# Antibody substitutions at the RnfH interface

The starting design is an antibody Fv that sits against the strands of the protein RnfH from Pseudomonadota, mainly through its three heavy-chain CDR loops. All structures and binding outcomes here come from computation, not measurement.

Target sequence: MKIGVVYALPSRQSWLSIDVPEGTTVKEAIQKSGILNQFPEIDLETQKVGIFGKAAALDAVVEEGARIEIYRPITVDPKTVKRRAAPEAPAAGGTES

Starting design: VH: QVQLQESGPGLVKPSETLSLTCTVSGFSIKGDFWHWVRQAPGKGLEWLGVIDSRGGAEYNTPFTSRLTISVDTSKNQFSLKLSSVTAADTAVYYCARDGTQYFDHWGQGTLVTVSS VL: EIVLTQSPDFQSVTPKEKVTITCRASQSVYNILHWYQQKPDQSPKLLIKHATQSVSGIPSRFSGSGSGTDFTLTINSLEAEDAATYYCQQGVNGTWTFGQGTKLEIK

Modelled complex:
């Protein structure tokens, strides 16, 4: 069955589509998508996920055509919030893909 | 037999809104993801955006302020609206089905000309 | 943005010969690189998916190779009907982009 995995970044769109077996969980789908390899900063222990804009548990079973959303962390580091000091804010997640 | 068919006006005036509909037949629009792609005459292909069956959409960055994609599952259709068009928006517009990060089915394409 | 650069832009080819078209990505796209054929006044047609995977209904003379940043489409024993424009496409991170195209014409 086809599903989507999205990681919302300010500067780019990240919609991956994959085929998974029926009975696949949210966590398994995210792992199968390869999105964790592309964005090693994602930590499913601390970051929330959703399906169609609603919060979802990692062990929830996904339905065909579901769009799994991984939200950015709500952690504030005082050093990373000083955007006025860097014009293009290269320190705030400033690694390229 | 699975088919995608674009429809809409072939001529749009500058500053107006380009509006197209893709009708899907032979399979359900539910459970899948749907794309718009365009091609200016003599030029390459440009991805515009994608939508799921519940209306969640993502757009190519240059189009985020002007582009709206919508879906009507009861009619098995999805649609495109591109506002404030210029001559640069003259292109053949394709609808396409998502095939897991590629496009496995394409509509025939429809030429939209932006001209006074 | 991931930029795909194809080579050559244009090639005049003889039937029965082997043809190679390259696609270079500005950063790794892993194996998420696909090839399309487009004939004049037609929609693109998928030839190869995920760099190397065959597509049902596509002649076996079409094959793909590569990973990461460097990819090749090969046409073994070119047919006259293969005169078309060829595009590579990547879908990494939802940043769906195409190469500029390679036009093949028959001598």
């Amino acid at each position: 069955m086809k599903i989507g995995v999205v990681y919302a970044l300010p500067s780019r769109q990240s919609w991956l589509s994959i085929d998974v077996p029926e009975g696949t969980t949210v966590k398994e789908a995210i792992q199968k998508s390869g999105i964790l390899n592309q964005f090693p900063e994602i930590d499913l222990e601390t970051q929330k996920v959703g399906i169609f804009g609603k919060a979802a548990a990692l062990d929830a079973v996904v339905e065909e055509g579901a769009r799994i959303e991984i939200y950015r962390p709500i952690t504030v580091d005082p050093k990373t919030v000083k955007r006025r000091a860097a014009p293009e804010a290269p320190a705030a997640g400033g690694t390229e893909s | 037999q699975v088919q995608l068919q674009e429809s809409g006006p072939g001529l749009v005036k500058p500053s107006e809104t380009l509006s197209l509909t893709c009708t899907v037949s032979g399979f359900s629009i539910k459970g899948d993801f749907w794309h718009w792609v365009r091609q200016a005459p003599g030029k390459g292909l440009e991805w515009l955006g994608v939508i799921d069956s519940r209306g969640g959409a993502e757009y190519n960055t240059p189009f985020t302020s002007r582009l709206t994609i919508s879906v009507d599952t009861s009619k098995n259709q999805f649609s495109l609206k591109l506002s404030s068009v210029t001559a640069a928006d003259t292109a053949v517009y394709y609808c396409a089905r998502d095939g897991t990060q590629y496009f496995d089915h394409w509509g025939q394409g429809t030429l939209v000309t932006v001209s006074s | 943005e991931i930029v795909l650069t194809q080579s050559p832009d244009f090639q005049s080819v003889t039937p029965k010969e082997k043809v190679t078209i390259t696609c270079r990505a500005s950063q790794s796209v892993y194996n998420i690189l696909h090839w399309y054929q487009q004939k004049p006044d037609q929609s693109p047609k998928l030839l190869i998916k995920h760099a190397t995977q065959s597509v049902s209904g596509i002649p076996s003379r079409f094959s793909g190779s590569g990973s990461g940043t460097d990819f090749t489409l090969t046409i073994n024993s070119l047919e006259a009907e293969d005169a078309a424009t060829y595009y590579c496409q990547q879908g990494v991170n939802g940043t769906w982009t195409f190469g500029q195209g390679t036009k093949l014409e028959i001598k």

Numbering is sequential along each chain. Heavy-chain Phe33 lies across target Lys2 to Gly4, Trp15 and Ser17. Salt bridges link heavy-chain Asp32 to target Lys2, and heavy-chain Asp52 and Glu58 to target Arg67, while CDR-H3 hydrogen-bonds to target Ser17. Each design is built on and compared with the best so far, called the template.

## Design 1

Q: Heavy-chain Phe33 covers the target's strands, and heavy-chain Arg54 rests against target Phe52. How does Phe33Thr + Arg54Trp fare?

A: It ranks far worse, with no reliable pose. Threonine may cover too little surface, or tryptophan may crowd the target's loop.

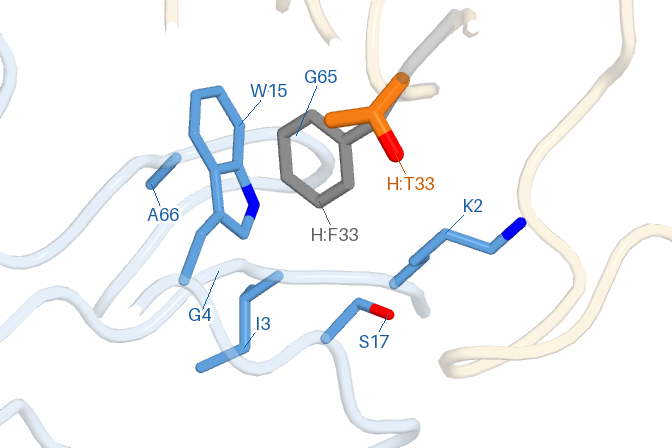
Heavy-chain Phe33Thr overlaid on the template's pose near target Gly4 and Trp15, with the old side chain gray, the new orange and the target blue. Only one of the repeated predictions is pictured each time, with dashes for its possible hydrogen bonds; the discussion ignores those that don't recur across predictions.

## Design 2

Q: Heavy-chain Gly31 in CDR-H1 only grazes target Lys2, Glu64 and Gly65. What does Gly31Ser do?

A: It ranks better and becomes the template. Serine sits against target Glu64 and hydrogen-bonds to it, while heavy-chain Gln101 gains contact with target Leu16. A small hydroxyl group probably suits this acidic loop.

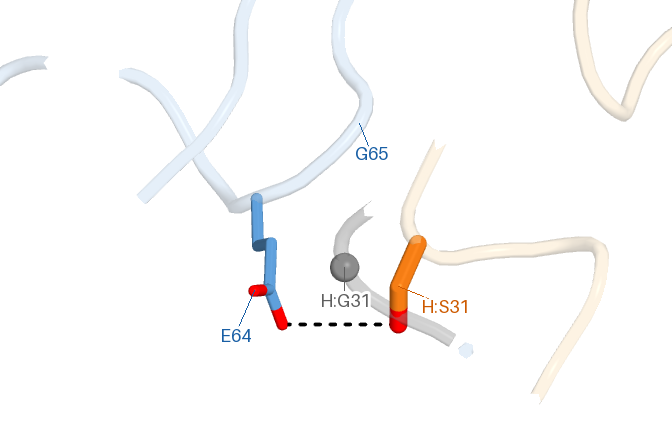
Heavy-chain Gly31Ser beside target Glu64 and Gly65.

## Design 3

Q: Heavy-chain Phe33 touches target Lys2, Ile3, Gly4, Trp15, Ser17 and Gly65. What follows from Phe33Trp?

A: The predicted loss is large, and no dependable pose emerges. The space over target Gly4 probably fits a phenyl ring but not the larger indole.

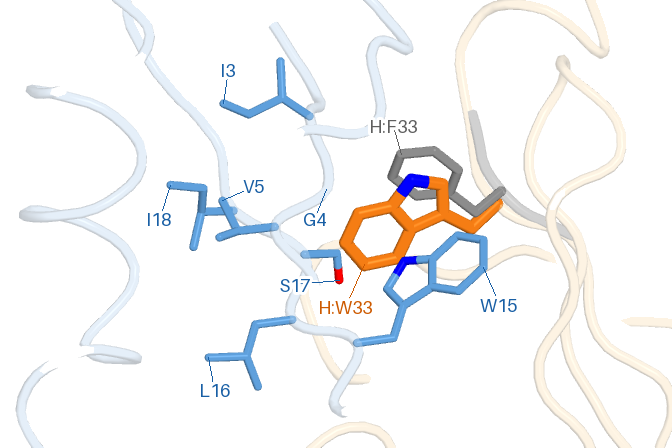
Heavy-chain Phe33Trp overlaid near target Gly4 and Trp15.

## Design 4

Q: Heavy-chain Ser31 bonds to target Glu64, and heavy-chain Asp98 in CDR-H3 to target Lys2 and Ser17. How does Ser31Phe + Asp98Gly compare?

A: It is a far poorer predicted binder whose placement is uncertain. Both substitutions remove polar side chains that had partners, so either could be responsible.

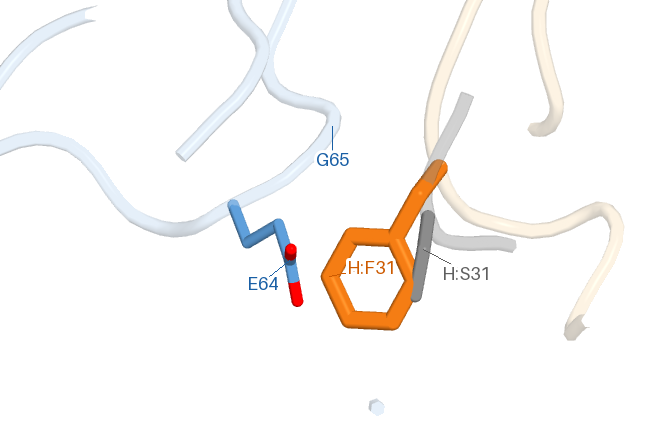
Heavy-chain Ser31Phe overlaid near target Glu64 and Gly65.

## Design 5

Q: In CDR-L3, light-chain Val92 brushes target Gln38, and light-chain Asn93 skims target Gln13 to Leu16, Gln38 and Phe39. What about Val92Tyr + Asn93Asp?

A: The predicted effect is positive, and both substitutions are kept. Tyrosine lies against target Gln38 with a backbone hydrogen bond, and aspartate forms a salt bridge with target Arg12, although heavy-chain Ser31 loses its hydrogen bond. Added surface, complementary charge or both may explain the gain.

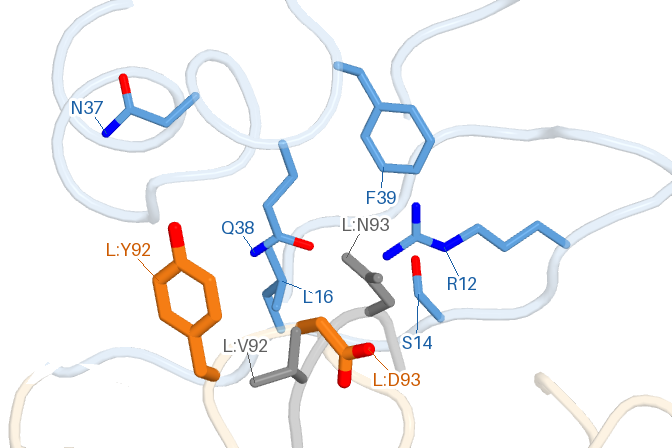
Light-chain Val92Tyr + Asn93Asp beside target Arg12, Gln38 and Phe39.

## Design 6

Q: Heavy-chain Ser31 still touches target Glu64, and heavy-chain Phe33 covers target Gly4 and its neighbors. Where does Ser31Asn + Phe33Trp rank?

A: It ranks far worse and cannot be placed reliably. Tryptophan is the likelier cause, given its effect alone in design 3.

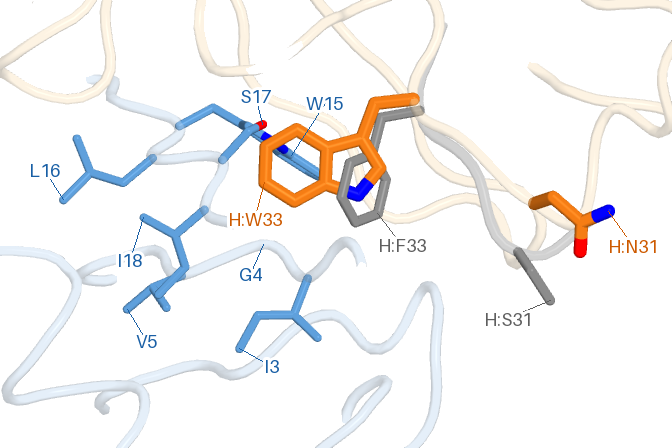
Heavy-chain Ser31Asn + Phe33Trp overlaid near target Gly4 and Trp15.

## Design 7

Q: Heavy-chain Ile51 in CDR-H2 has no consistent target contact. What does Ile51Val do?

A: The predicted effect is about neutral, so the template stays. Valine also makes no consistent contact, and contacts with target Ser17 reshuffle elsewhere. One methylene group probably matters little here.

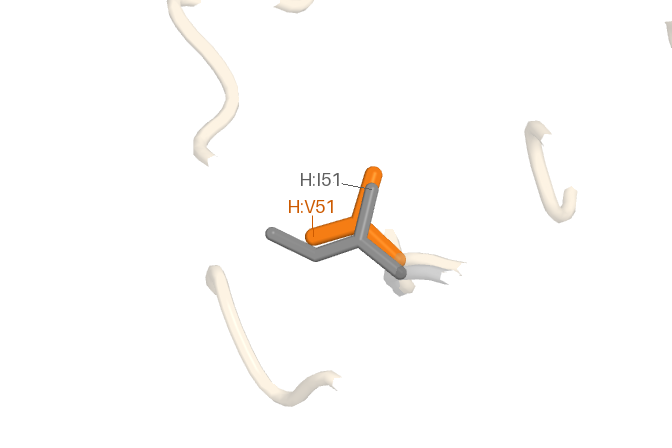
Heavy-chain Ile51Val, with no target residue close enough to draw.

## Design 8

Q: Heavy-chain Asp52 pairs with target Arg67, and light-chain Gly94 bonds backbone to backbone with target Trp15. How does Asp52Asn + Gly94Gln fare?

A: It brings a large predicted loss and no clear pose. Asparagine lacks the charge for a salt bridge, and glutamine may distort a backbone shape that glycine allows.

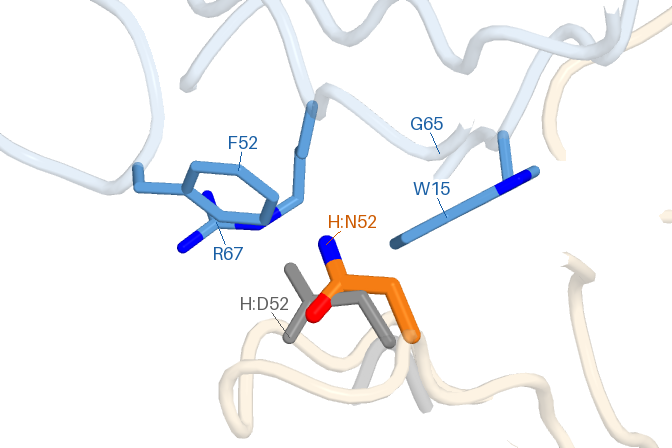
Heavy-chain Asp52Asn overlaid near target Trp15, Phe52 and Arg67.

## Design 9

Q: Heavy-chain Phe33 spans the target's strands, while light-chain Gly91 just reaches target Leu16. What follows from Phe33Gly + Gly91Val?

A: The predicted effect is strongly negative, with the pose unresolved. Removing the ring probably leaves a hollow, though valine might also crowd CDR-L3.

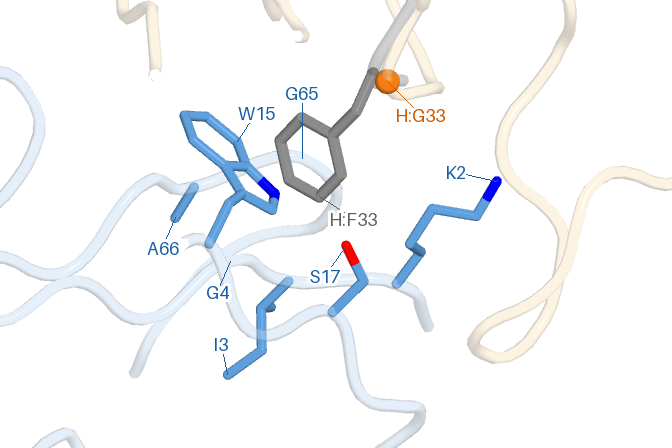
Heavy-chain Phe33Gly overlaid near target Lys2, Gly4 and Trp15.

## Design 10

Q: Heavy-chain Phe33 meets target Gly4 and Trp15, and heavy-chain Arg54 meets target Phe52. How does Phe33Leu + Arg54Gly compare?

A: It ranks far worse, without a trustworthy pose. Leucine is hydrophobic but may not replace a flat ring, and glycine offers target Phe52 no side chain.

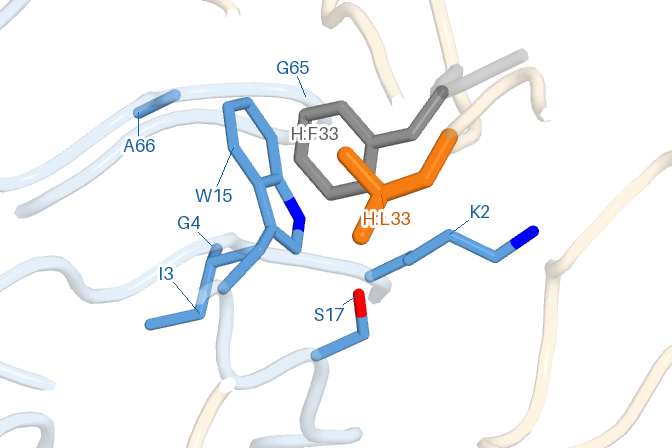
Heavy-chain Phe33Leu overlaid near target Gly4, Trp15 and Gly65.

## Design 11

Q: Heavy-chain Asp52 pairs with target Arg67, and heavy-chain Glu58 now touches target Val6 and Trp15. What does Asp52Ser + Glu58Lys do?

A: It is a much poorer predicted binder, with no settled pose. Removing two acids and adding a base probably mismatches CDR-H2 with the positive target Arg67.

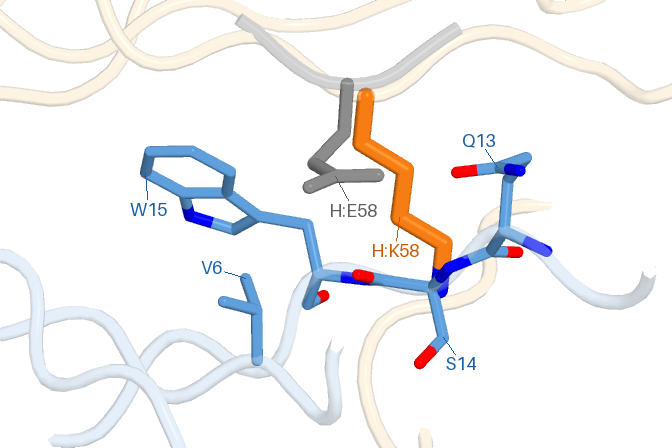
Heavy-chain Glu58Lys overlaid near target Val6, Gln13 and Trp15.

## Design 12

Q: Heavy-chain Phe33 covers target Gly4, and heavy-chain Asp98 hydrogen-bonds to target Lys2 and Ser17. What about Phe33Met + Asp98Gly?

A: A large predicted loss follows, and placement is uncertain. Flexible methionine may imitate the ring poorly, while glycine may loosen CDR-H3.

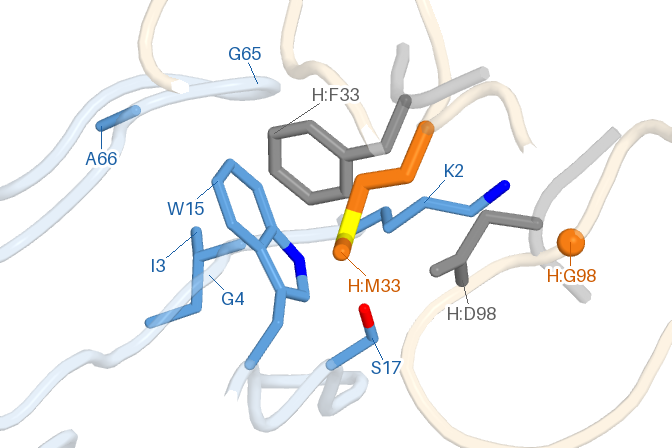
Heavy-chain Phe33Met + Asp98Gly overlaid near target Lys2, Trp15 and Ser17.

## Design 13

Q: Heavy-chain Asp98 engages target Lys2 and Ser17, and light-chain Tyr92 lies against target Gln38. Where does Asp98Gln + Tyr92Phe rank?

A: It ranks far worse and lacks a reliable pose. Losing the short acid beside target Lys2 is a plausible cause, but the missing tyrosine hydroxyl could contribute.

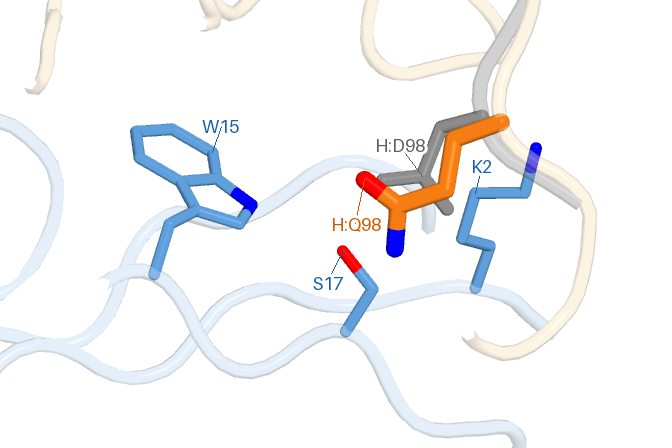
Heavy-chain Asp98Gln overlaid near target Lys2, Trp15 and Ser17.

## Design 14

Q: Heavy-chain Asp52 touches target Trp15 and Phe52 and forms a salt bridge with target Arg67. What does Asp52Glu do?

A: The predicted effect is strongly negative, leaving no clear pose. Charge is unchanged, so the extra length probably fits poorly among this template's neighboring side chains.

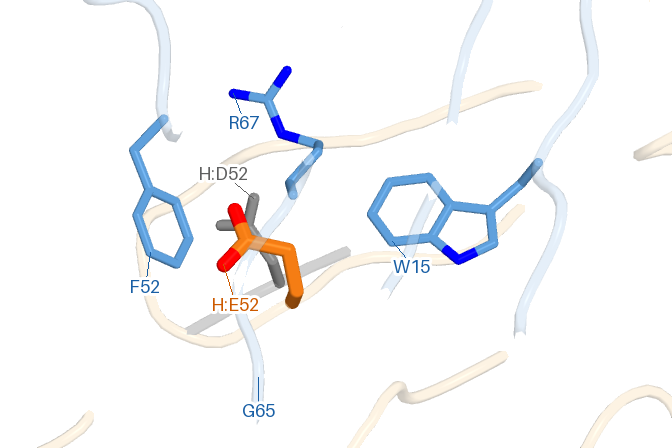
Heavy-chain Asp52Glu overlaid near target Trp15, Phe52 and Arg67.

## Design 15

Q: Heavy-chain Asp52 pairs with target Arg67, and heavy-chain Glu58 touches target Val6 and Trp15. How does Asp52Glu + Glu58Leu fare?

A: It is a far better predicted binder and becomes the template. In a shifted pose, heavy-chain Glu52 keeps aspartate's contacts, and leucine rests against target Gln13 and Trp15. Heavy-chain Ser31 regains its hydrogen bond, while light-chain Asp93 loses its salt bridge.

Only leucine distinguishes this from design 14. It probably gives target Trp15 a nonpolar neighbor and relieves repulsion between two nearby glutamates. Whether Asp52Glu itself helps is untested.

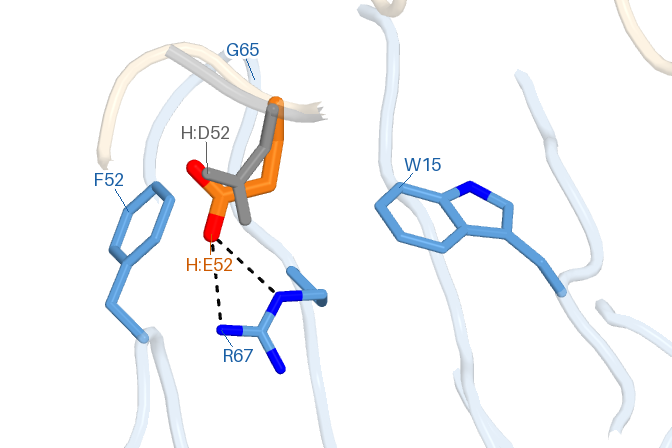
Heavy-chain Asp52Glu beside target Trp15, Phe52 and Arg67.

## Design 16

Q: Heavy-chain Gln101 in CDR-H3 touches target Leu16 and hydrogen-bonds to the backbone of target Ser17. What follows from Gln101His?

A: It ranks far worse, with no dependable pose. Histidine's rigid ring probably cannot reach the strand's backbone as glutamine's amide does.

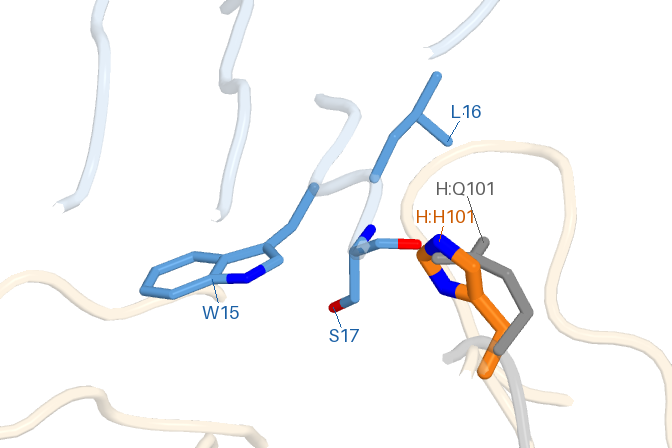
Heavy-chain Gln101His overlaid near target Trp15, Leu16 and Ser17.

## Design 17

Q: Heavy-chain Phe33 and Gln101 both contact the strand carrying target Ser17. How does Phe33Asn + Gln101Phe compare?

A: The predicted loss is large and the pose unresolved. An amide replaces a packing ring and a ring replaces a hydrogen-bonding amide, so both sites may be mismatched.

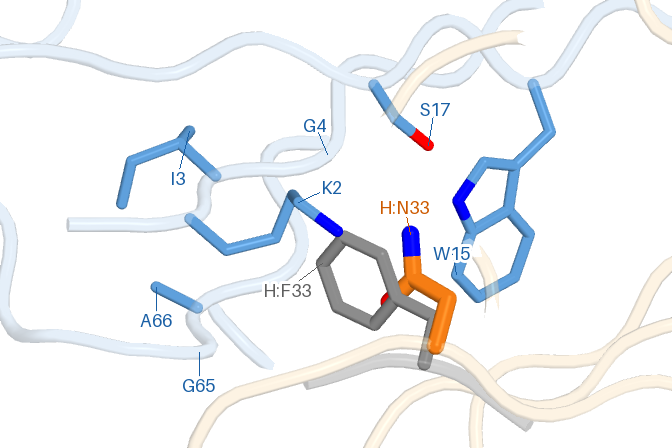
Heavy-chain Phe33Asn overlaid near target Gly4, Trp15 and Ser17.

## Design 18

Q: Heavy-chain Leu58 rests against target Gln13 and Trp15. What does Leu58Ser do?

A: It is a far poorer predicted binder. Serine touches both residues and hydrogen-bonds to target Gln13. The pose shifts, light-chain Asp93 regains its salt bridge with target Arg12, and heavy-chain Ser31 loses its hydrogen bond. The contacts alone do not explain so large a loss, but leucine's nonpolar bulk may outweigh the new polar bonds.

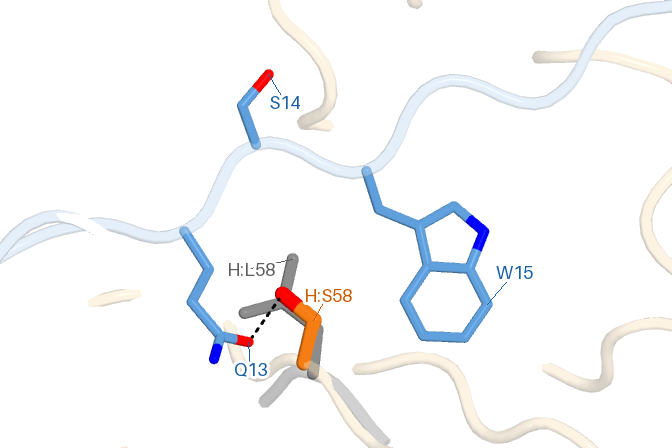
Heavy-chain Leu58Ser beside target Gln13, Ser14 and Trp15.

## What the predictions favor

Design 15 is the best overall and ranks far better than the start. It carries heavy-chain Gly31Ser + Asp52Glu + Glu58Leu and light-chain Val92Tyr + Asn93Asp.

Final design: VH: QVQLQESGPGLVKPSETLSLTCTVSGFSIKSDFWHWVRQAPGKGLEWLGVIESRGGALYNTPFTSRLTISVDTSKNQFSLKLSSVTAADTAVYYCARDGTQYFDHWGQGTLVTVSS VL: EIVLTQSPDFQSVTPKEKVTITCRASQSVYNILHWYQQKPDQSPKLLIKHATQSVSGIPSRFSGSGSGTDFTLTINSLEAEDAATYYCQQGYDGTWTFGQGTKLEIK

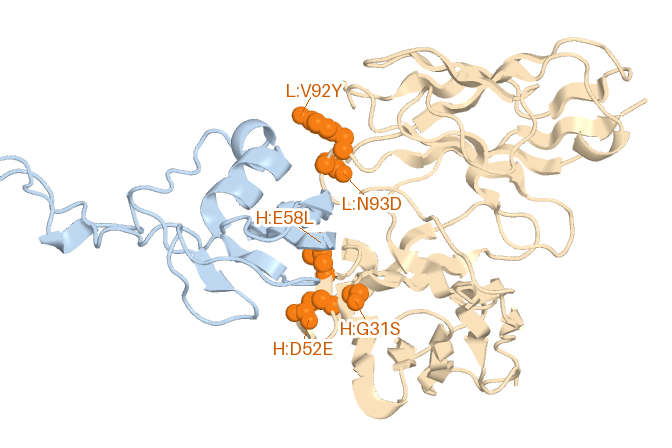
The final complex, with the target pale blue, the binder pale orange and side chains that differ from the start as orange spheres.

The predictions favor a nonpolar center around target Gly4 and Trp15, supplied by heavy-chain Phe33, Val50 and Leu58 and light-chain Trp96. Around it they favor complementary charges: heavy-chain Asp32 and Asp98 for target Lys2, heavy-chain Glu52 for target Arg67, and heavy-chain Arg54 for target Glu63. Hydrogen bonds complete the modelled interface, through heavy-chain Ser31's small polar side chain, heavy-chain Gln101's amide, and backbone bonds involving light-chain Tyr92, Asp93 and Gly94.

In the heavy chain, they argue against tryptophan at 33, histidine at 101, and glutamate at 52 combined with glutamate or serine at 58. Every design replacing heavy-chain Phe33 or Asp98 ranks far worse, though usually alongside another substitution, so the predictions favor keeping both.